Target, the copper chaperone PCu(A)C from Actinomycetota: MMKRNMKLKSIAVVAVLTIAFTSCSSDSESTTEESDATVETEVASTEVAAEATITVEDAWARTSPMDATVGAAYMNITSSADDALVGASVDTSVAMMTQVHETTTAADGSMGMQEIKSLPLLAGVKTELKPGGYHVMMMKLVKPLVVGETVSITLTFESGSTQIVEVPVLEEAP

Starting binder, a 69-residue minibinder: QEELEFKLKLDASDEEIIEQYKSLQDLLDYYYKNFDLDDEIVLKEIAFLYEMWSIIFDKYIKIIRRRQQ

Backbone model:
Amino acid sequence: MMKRNMKLKSIAVVAVLTIAFTSCSSDSESTTEESDATVETEVASTEVAAEATITVEDAWARTSPMDATVGAAYMNITSSADDALVGASVDTSVAMMTQVHETTTAADGSMGMQEIKSLPLLAGVKTELKPGGYHVMMMKLVKPLVVGETVSITLTFESGSTQIVEVPVLEEAP
Amino acid sequence: QEELEFKLKLDASDEEIIEQYKSLQDLLDYYYKNFDLDDEIVLKEIAFLYEMWSIIFDKYIKIIRRRQQ
Repeated sequence: MMKRNMKLKSIAVVAVLTIAFTSCSSDSESTTEESDATVETEVASTEVAAEATITVEDAWARTSPMDATVGAAYMNITSSADDALVGASVDTSVAMMTQVHETTTAADGSMGMQEIKSLPLLAGVKTELKPGGYHVMMMKLVKPLVVGETVSITLTFESGSTQIVEVPVLEEAP
Repeated sequence: QEELEFKLKLDASDEEIIEQYKSLQDLLDYYYKNFDLDDEIVLKEIAFLYEMWSIIFDKYIKIIRRRQQ
């Protein structure tokens, strides 16, 4: 029973509420402990590698219609090493909750959207967050987002890195 | 797992784009005015409808700008 037991007047939308295509990470396991063909002198530790770099470009947040209580931000993220976006946050003077979401469209045209806990970033590949795809959703906005303002969004990555991005509020992608 | 389903017809005439835009706008306004925004399920539904609005808005605004010439 979804909480929609009220008598609605008719917005005759099919009030279906279910989300879920968890995409998932399946835990596929290939468990092979294949023999240690690999040597293991685990040269661990020697990561003298230079620190990975994460670049965020073309960030923007959609200006709010009227008294919107949610908003979305979009951007392009490139990491020099494999990583993943695992969180986003804004100050509570902006919104009370922030999530990373993915929007998908099925072959029959049905759209779904779901929070994701990890967005993989393949080394050297630009990952786009854009309307209709991945995005940062700001929820319970304290006030509408207005063109000319900037929102600071903190992104958190699986590697432990964080990035603070100054995101201009715009009507359309820059 | 529950799923909110919605379809947008993005390859559509200007009038169909406008109708979809206005219907989504009305539906969002209805949610903002009639449901408890602290309810997590409601908030997820609003977020979904907002992103559908954001997708159709890109087409809608181009139509309106063309017609204002």

The target site consists mostly of strands and is rich in methionine, including Met111, Met113, Met137 and Met139, alongside the charged Arg62, Lys140, Glu171 and Glu172. The binder meets it mainly through helix 2. All structures here are predicted, and each outcome reflects a computed assessment of the interface, not a measurement. Below, residues belong to the binder unless assigned to the target.

## Mutant 1

What does Ile46Met + Glu51Arg do to helix 2's interface?

Predicted affinity is far lower, so the starting design stays. Originally, Ile46 rests against target Val70, while Glu51 hydrogen-bonds to the target's Tyr74 and Gly132 backbone. A long, positive arginine probably cannot replace that hydrogen-bond acceptor, but the mutant cannot be placed reliably, leaving the cause uncertain.

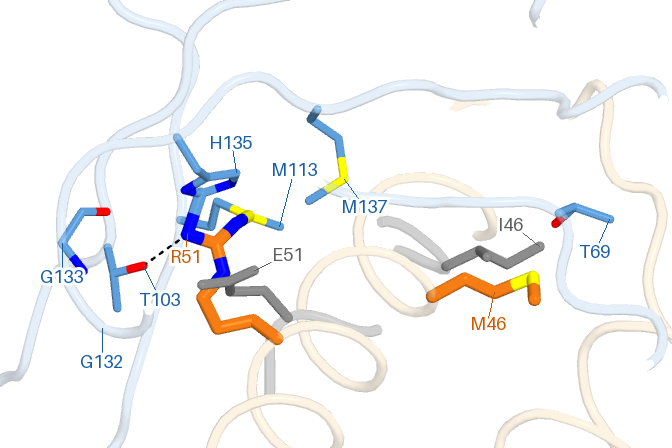
Glu51Arg and Ile46Met near target Thr69, Met113 and His135, with old side chains gray, new ones orange and target residues blue. Only one of the repeated predictions is pictured each time, with dashes for its possible hydrogen bonds; the text follows the consensus of the predictions, so the two can differ.

## Mutant 2

How does Asp39Tyr + Leu43Glu + Glu51Met fare?

It ranks far lower and is dropped. Met51 touches target Thr103 and Met113 but loses glutamate's hydrogen bonds. Glu43 keeps leucine's neighbors, target Met139 and Lys140, putting charge beside a nonpolar surface. The binder shifts, and Asp38 loses its salt bridge to target Lys140. Any of these could contribute; position 39 makes no lasting contact.

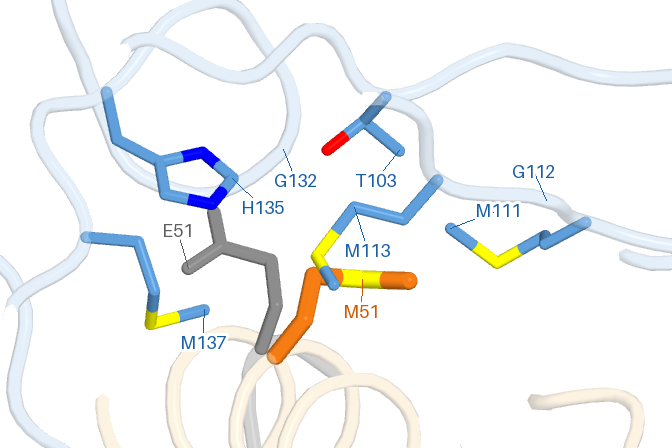
Glu51Met beside target Thr103, Met113 and His135.

## Mutant 3

Does Phe6Met + Tyr50Met + Ile61Met change the ranking?

Hardly, and the starting design stays. Loop position 6 keeps its hydrogen bond to target Met111, which uses only backbone atoms. Tyr50 covers target Val70, Gly71, Ala72 and Met137, whereas Met50 meets target Pro65, Ala68 and Val70, perhaps an even exchange of nonpolar contacts. Position 61 remains peripheral.

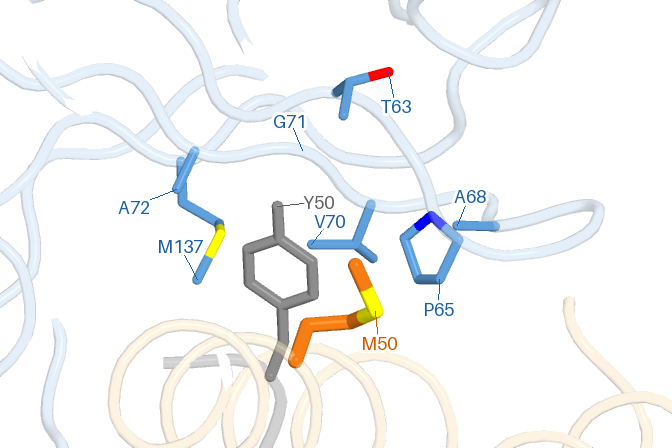
Tyr50Met among target Pro65, Val70 and Met137.

## Mutant 4

What follows from Glu45Ile + Tyr50Arg + Asp58Ser?

These helix 2 mutations are expected to hurt and are not kept. Asp58's salt bridge with target Arg62 becomes a hydrogen bond from serine. Arg50 bonds to the backbone of target Arg62 and Val70, and position 45 leaves target Leu17. Removing negative charge and adding positive charge near the target's arginine may explain the decline.

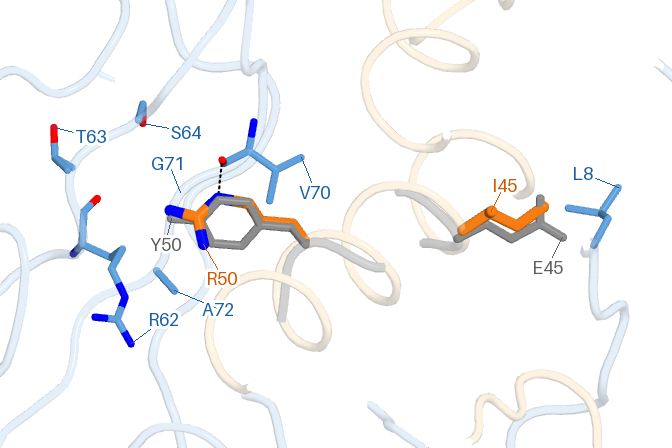
Tyr50Arg and Glu45Ile, with target Arg62, Val70 and Ala72.

## Mutant 5

Where does Leu27Val + Ala47Phe + Tyr50Glu rank?

Far lower than the starting design, which stays. Little Ala47 sits against target Met137; phenylalanine spreads onto target Arg62, Val70 and His135, among others, and the binder adopts a different orientation. Glu50 trades aromatic packing for a salt bridge with target Arg62, while position 27 stays off the interface. Bulk at 47 may prevent the original fit.

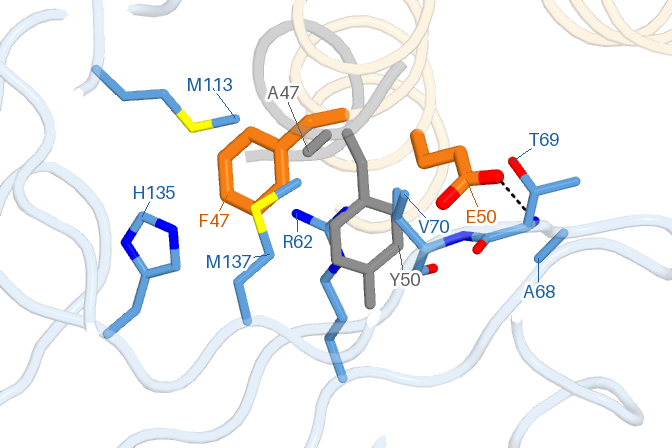
Tyr50Glu and Ala47Phe near target Arg62, Val70 and Met137.

## Mutant 6

Is Phe6Thr + Glu51His expected to help or hurt?

The pair is computed to be unfavorable and is discarded. Thr6 preserves the backbone bond to target Met111. His51 hydrogen-bonds to target Thr103 instead of Tyr74 and Gly132, and Phe48 slips off target Met113. Glutamate's particular hydrogen bonds seem hard to replace, although position 51 never changes alone.

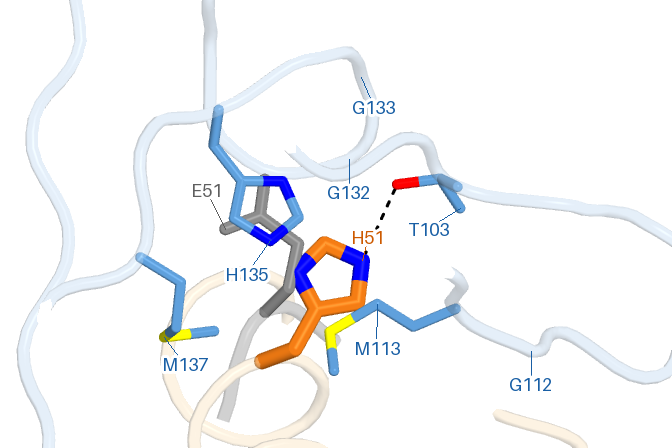
Glu51His with target Thr103, Met113 and His135.

## Mutant 7

What is the effect of Glu2Leu + Phe6Leu + Lys62Ala?

Predicted affinity is about the same, and nothing is carried forward. Glu2 and Lys62 only graze the target, so their replacements probably have little to lose. Leu6 retains the backbone bond to target Met111.

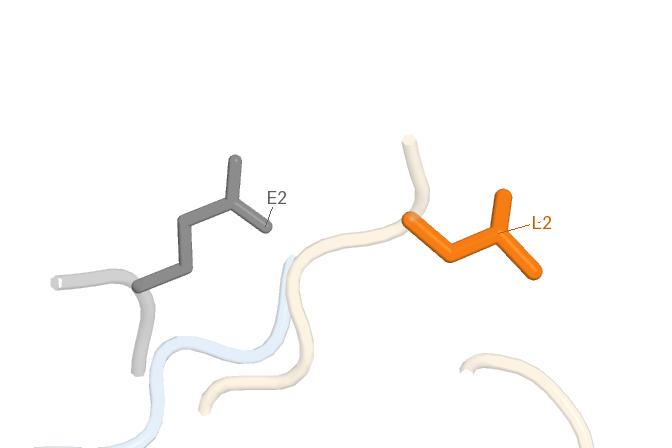
Glu2Leu, with the old binder overlaid on the new pose and no target residue close enough to draw.

## Mutant 8

How does Leu4Met + Tyr32Gln compare?

It ranks higher and becomes the best design so far. In helix 1, Tyr32 simply leans on target Ala68 and Thr69. Gln32 keeps those contacts and adds hydrogen bonds to that threonine's side chain and backbone. An amide suits such polar loop groups and plausibly explains the gain, though Met4, still touching target Leu17, may contribute.

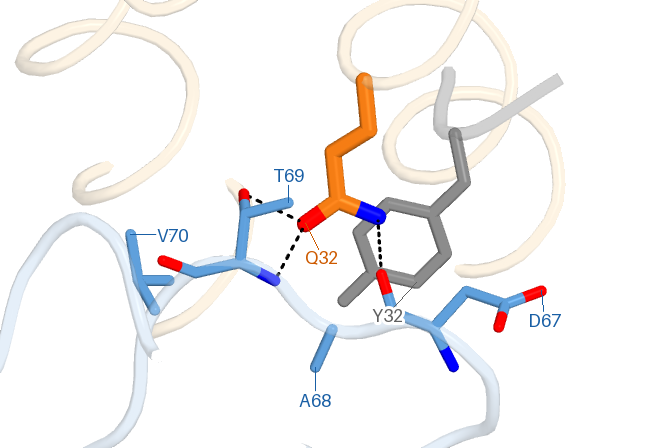
Tyr32Gln beside target Ala68 and Thr69.

## Mutant 9

What happens when Lys7Ile + Ala47Phe is added?

Predicted affinity is much lower, and both are dropped. Ile7 loses lysine's hydrogen bond to the target Asp108 backbone. Phe47 reaches beyond target Met137 to neighbors including His101 and Met139, while Phe6 and Leu8 release target Met111. Again, a large ring at 47 may displace the binder, but the loop mutation could also matter.

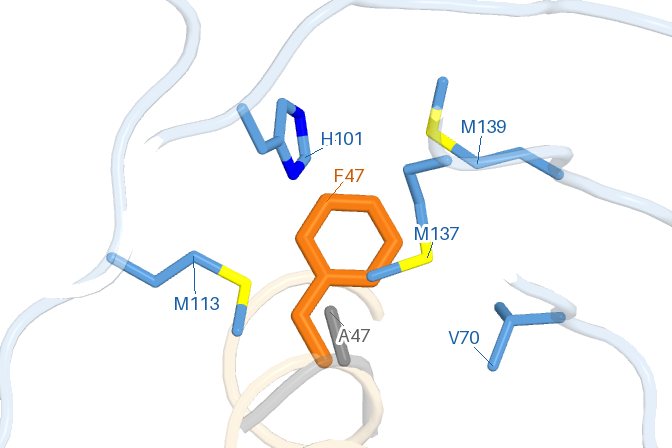
Ala47Phe near target His101, Met137 and Met139, with the old binder overlaid on the new pose.

## Mutant 10

Does Glu3Asn + Glu19Arg + Gln32Leu make a difference?

The ranking barely moves, so Gln32 stays. Leu32 touches target Ala68 but gives up the hydrogen bonds to target Thr69. New contacts from Gln25 and Leu28 to target Met66 may compensate. Neither Asn3 nor Arg19 engages the target consistently.

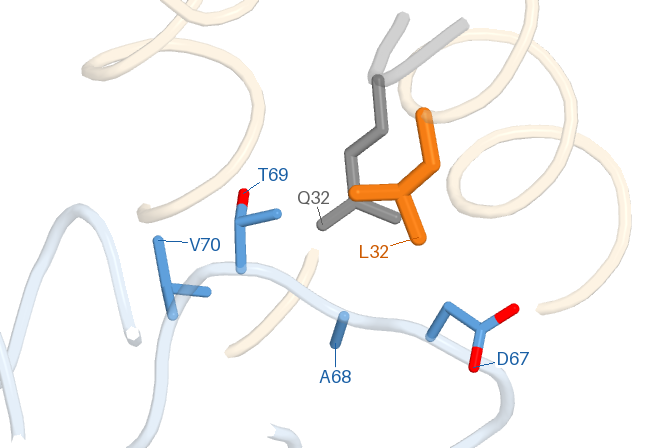
Gln32Leu beside target Ala68 and Thr69.

## Mutant 11

What comes of Tyr50Met + Trp53Tyr?

The pair is computed to be neutral and is not adopted. Met50 keeps target Pro65 and Val70 but gives up tyrosine's other contacts. Tyr53 keeps target Pro65 and loses target Arg62. The full reach of the original rings appears dispensable.

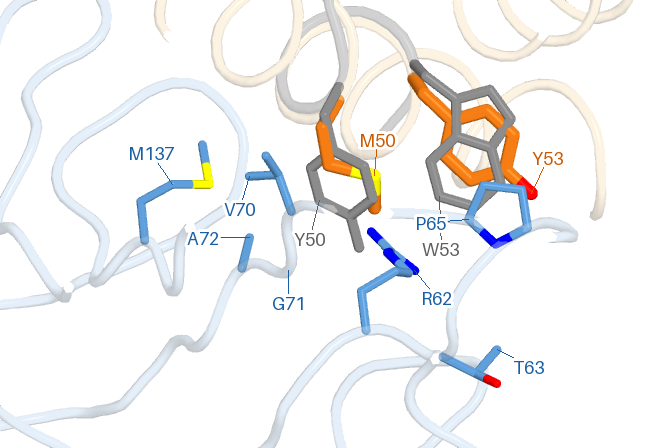
Tyr50Met and Trp53Tyr near target Arg62, Pro65 and Val70.

## Mutant 12

How does Glu5Lys + Glu19Asp rank?

About level with the best design so far, which stays. Glu5 lies near the similarly negative target Asp108, whereas Lys5 just brushes target Ser110 and Met111. Removing that possible repulsion brings no evident benefit here. Position 19 remains outside the interface.

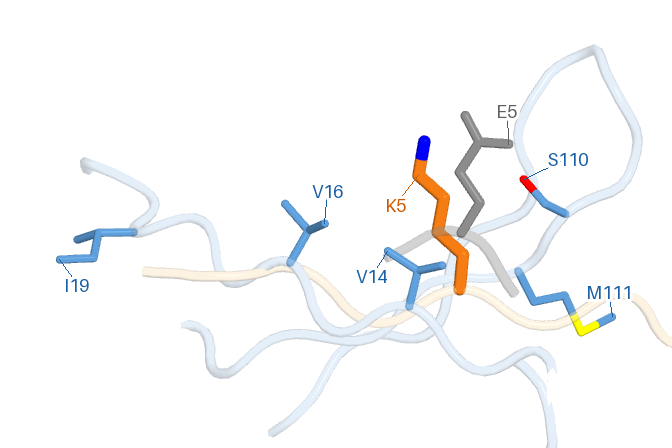
Glu5Lys with target Ser110 and Met111.

## Mutant 13

What does Glu5Lys + Phe6Met + Tyr50Met yield?

Predicted affinity is higher, making this the best design so far. Lys5 removes the like-charge pairing with target Asp108, which Lys7 now lies against. Met6 keeps the backbone bond to target Met111, and Met50 narrows its contacts to target Pro65 and Val70. Each mutation has appeared in a neutral mutant, so the combination may matter; the contacts do not clearly explain why.

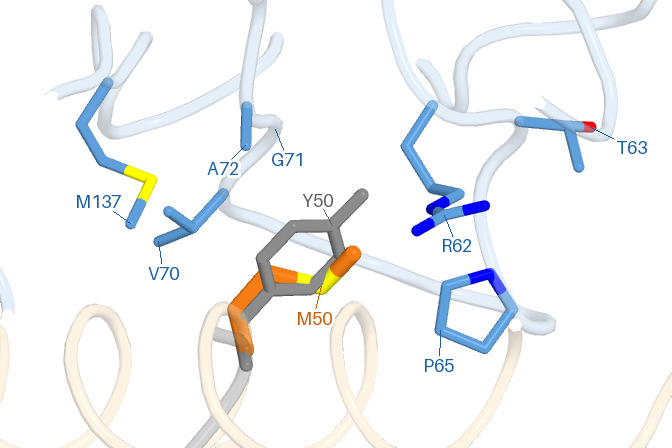
Tyr50Met beside target Pro65, Val70 and Ala72.

## Mutant 14

Where does Asp29Leu + Phe35Tyr + Ile46Leu lead?

Predicted affinity is essentially unchanged, and the mutations are left behind. Leu29 replaces a charge near target Asp67 with a nonpolar contact to target Met66, yet no advantage emerges. Leu46 meets target Val70 as isoleucine does, and position 35 has no stable partner.

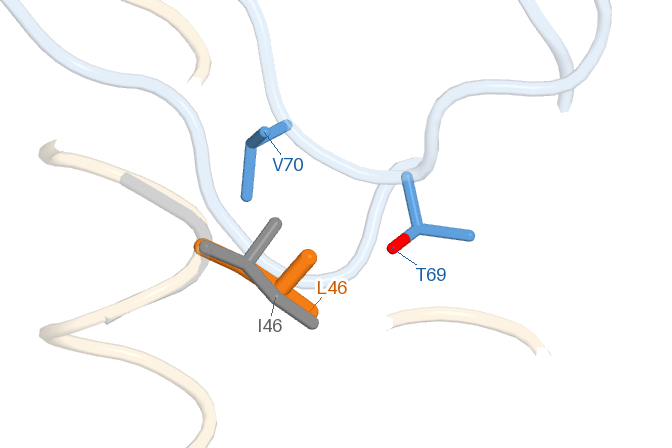
Ile46Leu near target Thr69 and Val70, with the old binder overlaid on the new pose.

## Mutant 15

How does Gln32Val + Leu43Arg fare?

It is computed to be strongly unfavorable and is dropped. Valine's side chain cannot reproduce Gln32's hydrogen bonds to target Asp67 and Thr69. Arginine would put positive charge where Leu43 meets target Met139 and Lys140. Both explanations are tentative, because no dependable binding arrangement is predicted.

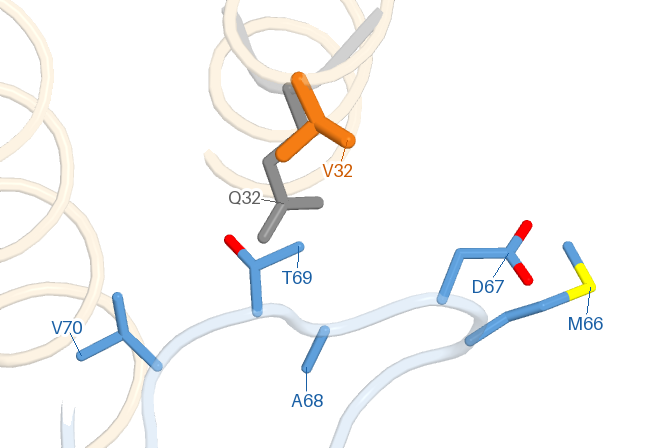
Gln32Val near target Asp67, Ala68 and Thr69, with the mutant overlaid on the earlier design's pose.

## What the target wants

The best design overall carries Leu4Met + Glu5Lys + Phe6Met + Tyr32Gln + Tyr50Met: QEEMKMKLKLDASDEEIIEQYKSLQDLLDYYQKNFDLDDEIVLKEIAFLMEMWSIIFDKYIKIIRRRQQ

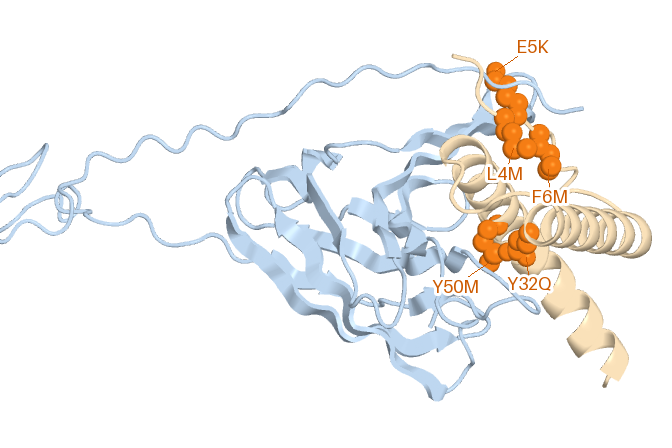
The final complex, with the target pale blue, the binder pale orange and side chains that differ from the start as orange spheres.

This design ranks higher than the start and has a confidently predicted interface. Because mutations come in groups, preferences at single positions are inferences.

The predictions favor a largely nonpolar face on helix 2: leucine at 43, isoleucine or leucine at 46, a small alanine at 47, and methionine or tyrosine at 50. Phe48 and Met52, never varied, cover target Met111. Polar partners complete the face: Glu51 for target Tyr74 and Gly132, Ser54 and Asp58 for target Arg62, and Arg65 for target Glu171 and Glu172. Elsewhere, glutamine at 32 suits the target loop around Thr69, though leucine is tolerated, and position 6 accepts varied side chains while bonding through its backbone.

The predictions disfavor combinations that replace Glu51, put bulk at 47, introduce charge at 43 or 50, or remove Lys7 or Asp58.